User: The target is a DUF4170 domain-containing protein from Acetobacteraceae: MNDPLASREIWVVWGGIFRDTSFTDLEAGTEELHGPFHSLADAEKVWLERMRRMVDIASHRLFVLRAVPAAGNTP

The starting nanobody is: EVQLVESGGGLVQPGGSLRLSCAASGGTLSNSFVGWFRQAPGKEREFVAAISMRFGITAYADSVKGRFTISADNSKNTAYLQMNSLKPEDTAVYYCAKLDFDSDPDWGQGTLVTVSS

A model of the two together, with the target as the first chain:
């Protein structure tokens, strides 16, 4: 028996153009979110497609994030 | 600190082929993407192809699909770009880059490809 939460990976790709290279504050209107994806490989594919256009923008960053259930939030 | 060394550039006639290599030292490529970019004189640098060293996922610019093939050999810490059916429009300095989720790209020095009669 598979654990349903363990068998359903959820990944997102999130980021945009930040105000500086500390990557703490996004420039308004530049945020992007992609997903959900159900494997790291699918998320990497989208990351690459976006990143290939933005490699020359030093303040651009996309994060590949795996979602986990919030603490105390039982289905 | 990773260092990337491109090789394989040169002069080739239209319709010809070249194989570029991007070898890394001082770090591993195995958890990264390797991308090839090119810059012709007076033009902006443009994406050519990339490969996920982890999964083998590839992406290509529309202008090279069907003519160029990116590949990798993790045991040699190296990525390759096989360029077939070369056209004068492919003339450029070709750069490889190590691409990672949470850092700036690491760039190689570039290798010149000239496609001319």
């Amino acid at each position: 028996m598979n654990d349903p939460l363990a068998s359903r990976e959820i990944w997102v790709v999130w980021g945009g153009i930040f105000r500086d290279t500390s990557f703490t504050d996004l420039e308004a209107g530049t945020e992007e979110l992609h997903g959900p994806f159900h494997s790291l490989a699918d998320a990497e594919k989208v990351w690459l497609e976006r990143m290939r256009r933005m490699v020359d923008i030093a303040s651009h960053r996309l994060f590949v994030l795996r979602a986990v259930p919030a603490a105390g939030n039982t289905p | 600190e990773v260092q990337l060394v491109e090789s394989g550039g040169g002069l080739v006639q239209p319709g010809g082929s070249l194989r570029l290599s991007c070898a890394a030292s001082g770090g591993t490529l195995s958890n990264s993407f390797v991308g090839w970019f090119r810059q012709a004189p007076g033009k902006e640098r443009e994406f050519v192809a990339a490969i996920s060293m982890r999964f083998g996922i590839t992406a290509y610019a529309d202008s090279v699909k069907g003519r160029f093939t990116i590949s990798a050999d993790n045991s040699k810490n190296t990525a390759y770009l096989q360029m077939n059916s070369l056209k004068p429009e492919d003339t450029a300095v070709y750069y490889c880059a190590k691409l990672d989720f949470d850092s700036d790209p690491d760039w190689g020095q570039g290798t010149l490809v000239t496609v001319s009669s």

Where do they meet?

Reply: Mainly along the target's helix from Leu40 to Arg52, the loop around Val55, and the strand from Arg61 to Val64. Numbering is sequential along each chain, not an antibody scheme. Every structure and binding effect here is predicted, not measured.

User: What happens with the binder's Arg54 to Asn and Asp102 to Gln?

Reply: Arg54 touches target Leu40 and forms a salt bridge with Glu44, while Asp102 makes a backbone hydrogen bond to target Arg61. The variant comes out behind in the prediction, with no reliable placement. Losing the charge pairing may contribute.

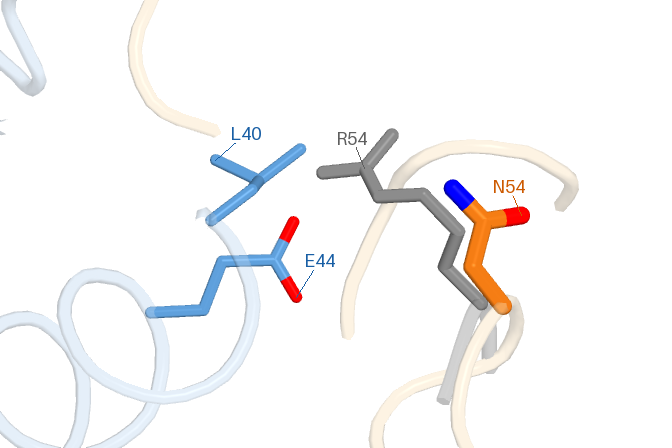
Arg54 to Asn near target Leu40 and Glu44, with the old side chain gray, the new one orange and target residues blue. Throughout, dashed lines are the polar contacts of just the one model drawn; some don't hold up in repeat predictions, and the text doesn't count them.

User: And Ile57 to Trp with Ala59 to Leu?

Reply: These CDR2 residues face the target helix, Ile57 at Ala41 and Lys45, Ala59 at Leu48. The pair comes out far ahead in the prediction and becomes the working design. Trp57 hydrogen-bonds to Glu44 and lies against Lys45 and Leu48, while Leu59 also meets Leu48. Binder Phe101 gains target Leu40, though binder Tyr60 loses its backbone bond to Arg52. The larger side chains probably bury more of the helix.

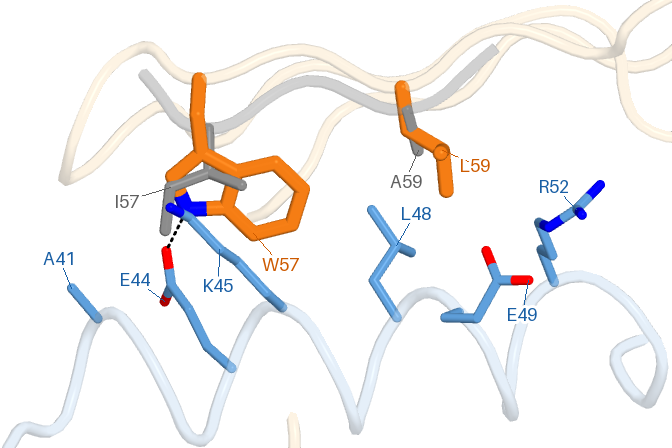
Ile57 to Trp and Ala59 to Leu beside target Glu44, Lys45 and Leu48.

User: What about Trp57 to Ile with Phe101 to Pro?

Reply: Trp57 spans target Glu44, Lys45 and Leu48; Phe101, in CDR3, touches Leu40, Glu44, Trp47 and Val64. The prediction puts this behind the working design. Ile57 returns to Ala41 and Lys45, and Pro101 keeps only Trp47 and Val64, so reduced coverage is a likely cause.

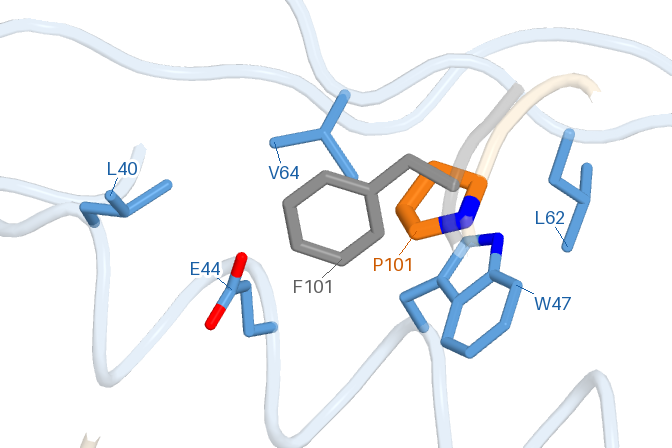
Phe101 to Pro among target Leu40, Glu44, Trp47 and Val64.

User: Phe33 to Tyr and Leu99 to Met?

Reply: Phe33, in CDR1, rests against target Glu44, Trp47 and Leu48, and Leu99 against Trp47. This falls far behind in the prediction, without a dependable binding position. Both changes alter the fit around Trp47, so either could be responsible.

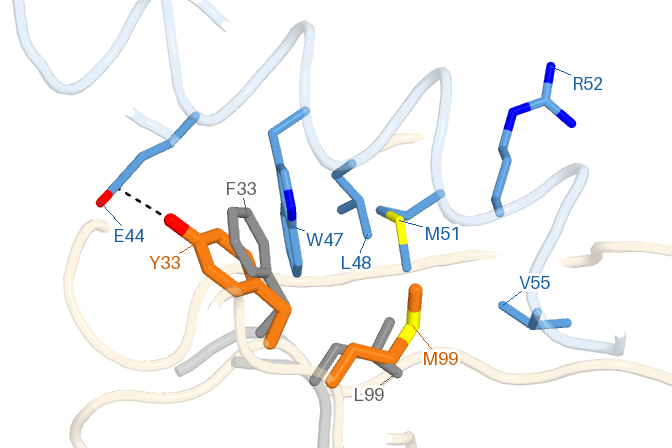
Phe33 to Tyr and Leu99 to Met near target Glu44, Trp47 and Leu48.

User: How about Leu99 to Gln with Ser103 to Asn?

Reply: Leu99 covers target Trp47, while Ser103 only grazes Arg61. The variant comes out far behind, and its predicted placement is uncertain. A polar amide may be a poor partner for Trp47's ring.

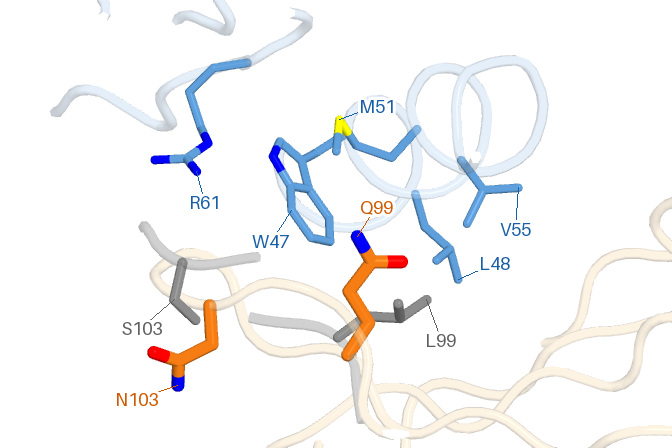
Leu99 to Gln and Ser103 to Asn near target Trp47 and Arg61.

User: Phe33 to Tyr with Ser103 to Leu?

Reply: Phe33 sits on the target helix at Glu44, Trp47 and Leu48; Ser103 brushes Arg61. The prediction leaves this far behind, with no settled pose. Both Tyr33 variants fare poorly, suggesting little room for the hydroxyl, though neither isolates it.

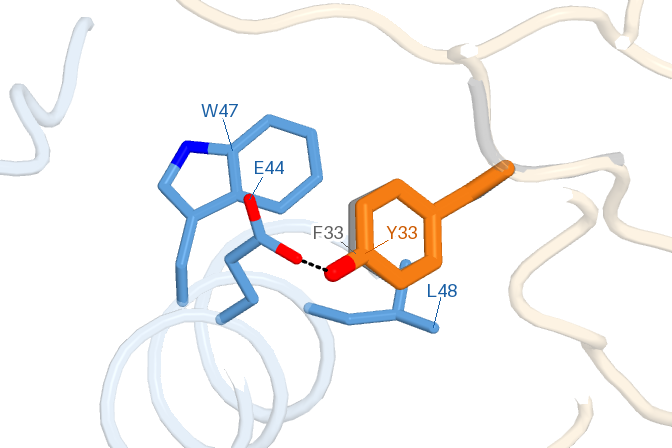
Phe33 to Tyr beside target Glu44, Trp47 and Leu48.

User: And Phe33 to Trp with Asp102 to Glu?

Reply: Phe33 has those same helix contacts, and Asp102 now only skims target Arg61. Together they come out far behind in the prediction. Trp33 hydrogen-bonds to Glu44 and touches Lys45, Trp47 and Leu48, while Glu102 has no lasting contact. Binder Ser52 and Phe55 lose Glu44, and Arg54 loses Leu40, so the bigger ring may displace CDR2.

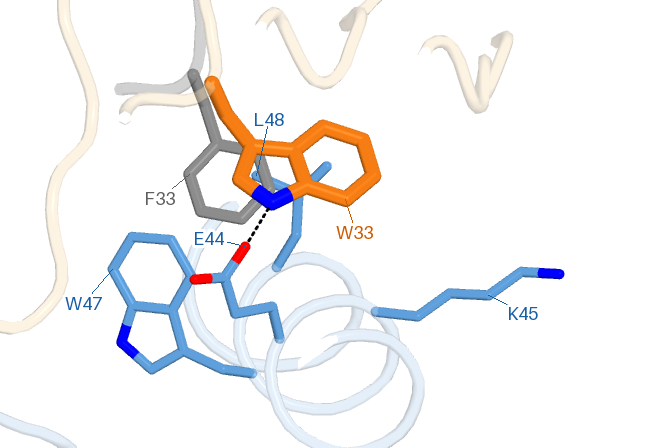
Phe33 to Trp among target Glu44, Lys45, Trp47 and Leu48.

User: What do Ala50 to Ile and Phe55 to Trp do?

Reply: Ala50 touches target Leu48, and Phe55 covers Leu40, Ala41 and Glu44. This CDR2 pair lands far behind in the prediction and cannot be placed reliably. Added bulk may crowd the helix at either position.

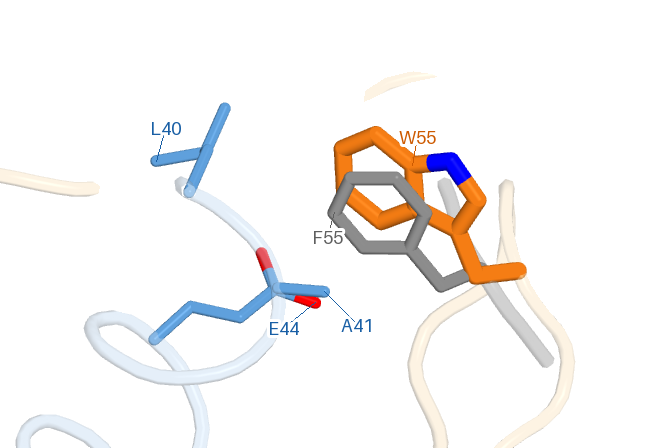
Phe55 to Trp near target Leu40, Ala41 and Glu44, with the variant laid onto the earlier design's pose.

User: Trp57 to Ile with Phe101 to Arg?

Reply: Trp57 hydrogen-bonds to target Glu44, and Phe101 reaches from Leu40 to Val64. The predicted result is far behind. Ile57 shifts to Ala41 and Lys45. Arg101 keeps Trp47 and Val64 and forms a salt bridge with Glu44, but loses Leu40, while binder Ser52 loses its hydrogen bond. With Ile57 in both variants, Arg101 fares worse than Pro101, perhaps because this largely nonpolar patch resists charge.

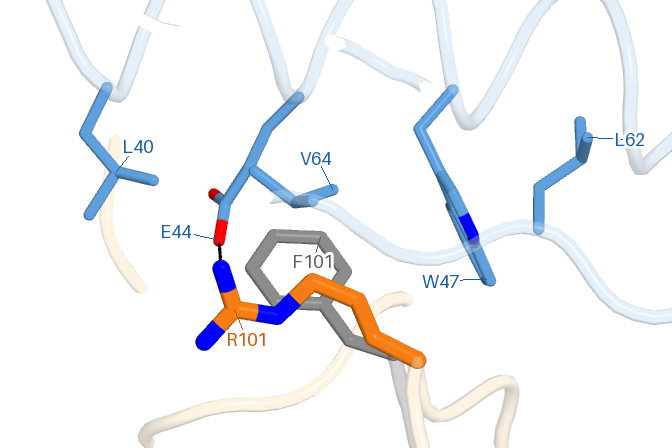
Phe101 to Arg among target Leu40, Glu44, Trp47 and Val64.

User: Phe33 to His and Phe101 to Leu?

Reply: Both original rings touch target Glu44 and Trp47. The variant comes out about level in the prediction and is not kept. His33 hydrogen-bonds to Glu44 but loses Leu48; Leu101 loses only Leu40. Binder Ser52 and Trp57 give up their Glu44 bonds, while Trp57 bonds to Ala41's backbone and Leu99 reaches Leu48. Gains and losses seem to cancel.

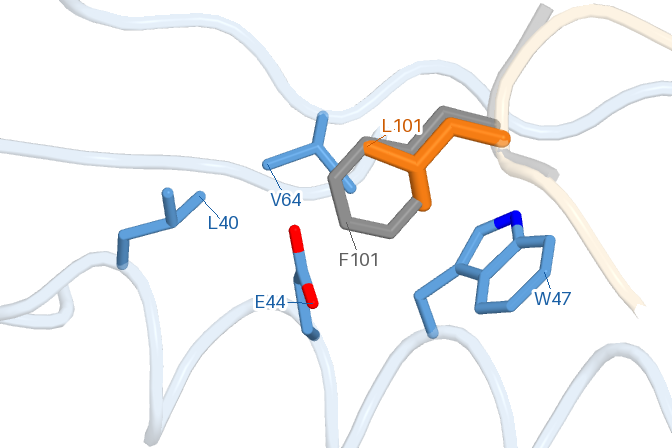
Phe101 to Leu near target Leu40, Glu44, Trp47 and Val64.

User: What about Asp100 to Asn with Asp102 to Leu?

Reply: These CDR3 residues lightly touch target Trp47 and Arg61, respectively. The pair comes out behind in the prediction. Asn100 stays marginal, while Leu102 makes a backbone hydrogen bond to Arg61 and meets Phe63. Binder Ser52, Phe55 and Trp57 lose interactions with Glu44, which may outweigh those gains.

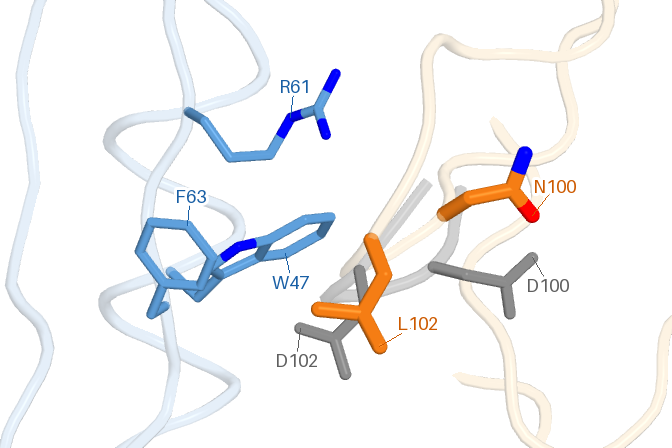
Asp100 to Asn and Asp102 to Leu near target Trp47, Arg61 and Phe63.

User: Val34 to Ala and Asp104 to Gln?

Reply: Val34, in CDR1, has no consistent target contact; Asp104, in CDR3, forms a salt bridge with Arg61. The prediction puts this ahead, so both changes join the working design. Gln104 hydrogen-bonds to target Ala58's backbone, and binder Pro105 gains Val55. CDR3 may settle better against that loop. Ala34 still makes no steady contact, so any contribution from it is unexplained.

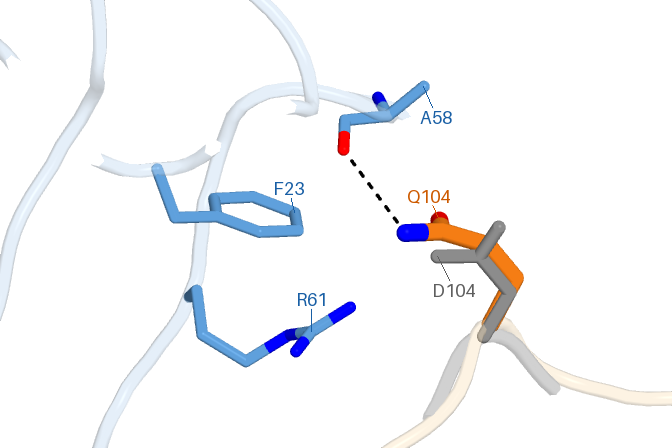
Asp104 to Gln near target Phe23, Ala58 and Arg61.

User: How do Ala50 to Pro and Arg54 to Pro fare?

Reply: Ala50 meets target Leu48, and Arg54 touches Leu40 and pairs with Glu44. They come out far behind in the prediction, with no trustworthy pose. The prolines remove a positive charge and could distort CDR2's backbone.

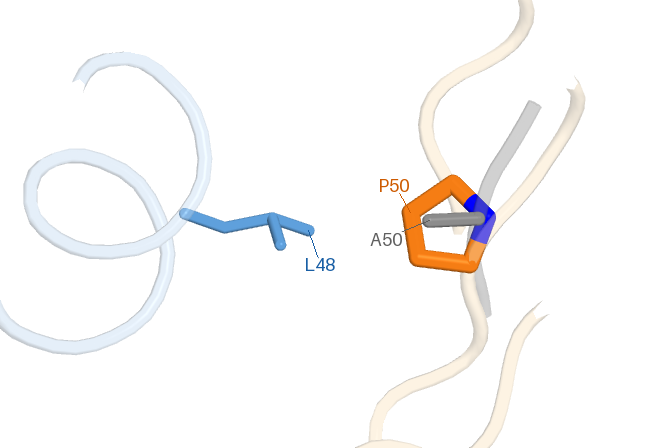
Ala50 to Pro beside target Leu48.

User: And Ala50 to Trp with Arg54 to Ile?

Reply: The starting contacts are the same. This too falls far behind in the prediction, its placement unresolved. Trp50 may not fit against target Leu48, and Ile54 cannot form a salt bridge.

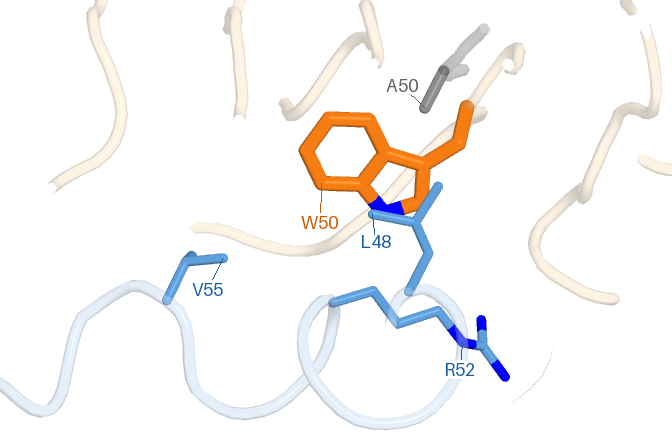
Ala50 to Trp near target Leu48, Arg52 and Val55.

User: Ser52 to Arg and Arg54 to Lys?

Reply: Both engage target Glu44, Ser52 by a hydrogen bond and Arg54 by a salt bridge. The variant comes out behind in the prediction. Binder Arg52 takes over the bridge, but Lys54 has no stable contact and Phe55 loses Leu40, Ala41 and Glu44. Positive charge alone seems insufficient if the loop lifts away.

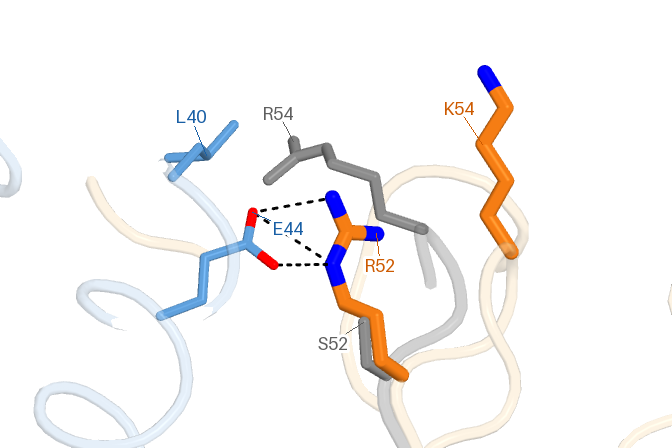
Ser52 to Arg and Arg54 to Lys near target Leu40 and Glu44.

User: Arg54 to Phe with Asp102 to Glu?

Reply: Arg54 reaches target Leu40 and Glu44, while Asp102 grazes Arg61. The prediction places this far behind. Phe54 finds no lasting partner and Glu102 remains peripheral, so the lost salt bridge is a plausible cause.

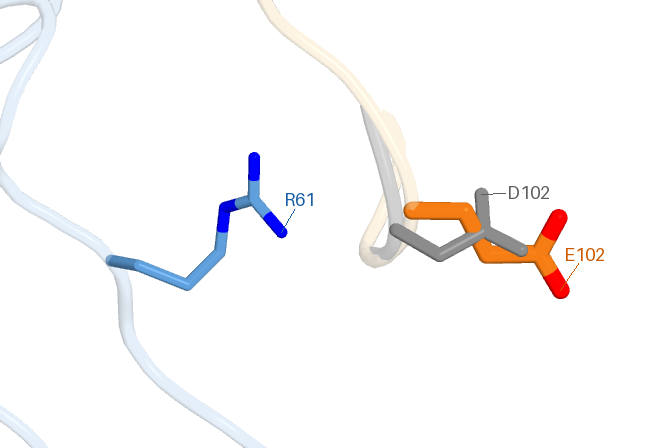
Asp102 to Glu beside target Arg61.

User: What about Asp102 to Gly with Ser103 to Arg?

Reply: Both only brush target Arg61. This pair comes out ahead in the prediction and is carried forward. Gly102 forms a backbone-to-backbone hydrogen bond with target Leu62, while Arg103 just skims Met51 and Arg61. Binder Gln104 gains Arg61, and Pro105 gains Met51. Glycine's flexibility may let CDR3 approach the strand, though Arg103 could contribute.

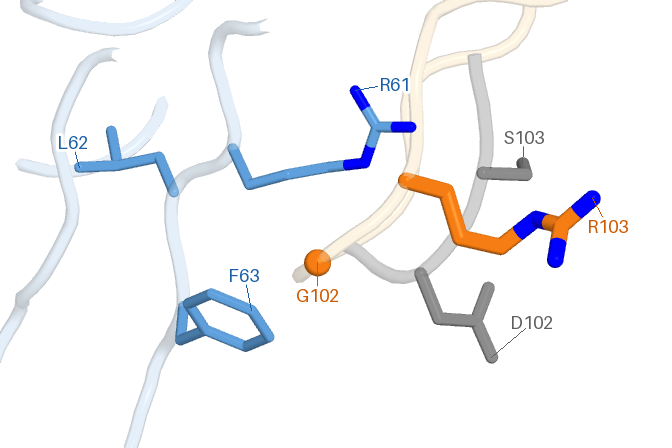
Asp102 to Gly and Ser103 to Arg near target Arg61, Leu62 and Phe63.

User: Which design is best overall?

Reply: The one carrying Ala34, Trp57, Leu59, Gly102, Arg103 and Gln104. It comes out far ahead of the start in the prediction, with a confidently modelled interface: EVQLVESGGGLVQPGGSLRLSCAASGGTLSNSFAGWFRQAPGKEREFVAAISMRFGWTLYADSVKGRFTISADNSKNTAYLQMNSLKPEDTAVYYCAKLDFGRQPDWGQGTLVTVSS

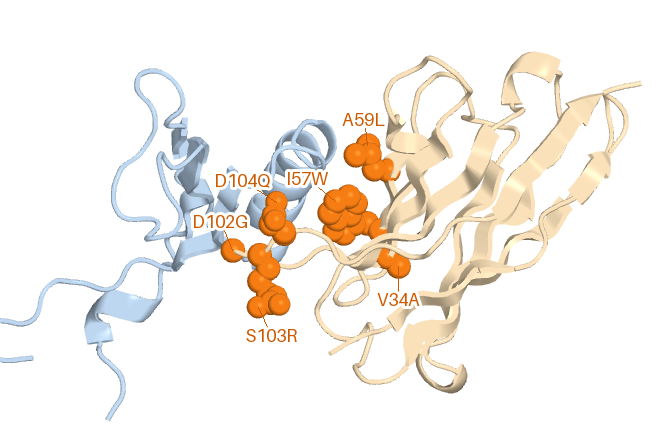
The whole final complex, with the target pale blue, the binder pale orange and side chains differing from the start as orange spheres.

User: What does this target want from a binder?

Reply: The predictions favor nonpolar coverage of the target's Leu40, Trp47 and Leu48, with polar partners for Glu44. On the binder, Phe33, Phe55, Leu99 and Phe101 supply that cover, extended by Trp57 and Leu59 beside a small Ala50. Ser52, Arg54 and Trp57 bond to Glu44.

They also favor a CDR3 that meets the target's backbone, through Gly102 at Leu62 and Gln104 at Ile57 and Ala58. Binder Pro105 and framework Phe37, Phe47 and Trp107 cover target Met51, Arg52 and Val55, while binder Arg45 pairs with target Asp56.

They argue against enlarging binder positions 33 or 50, replacing Arg54 or Leu99, putting a charge at 101, or making new contacts at the expense of CDR2's hold on Glu44. Because changes come in pairs, these single-position preferences remain inferences.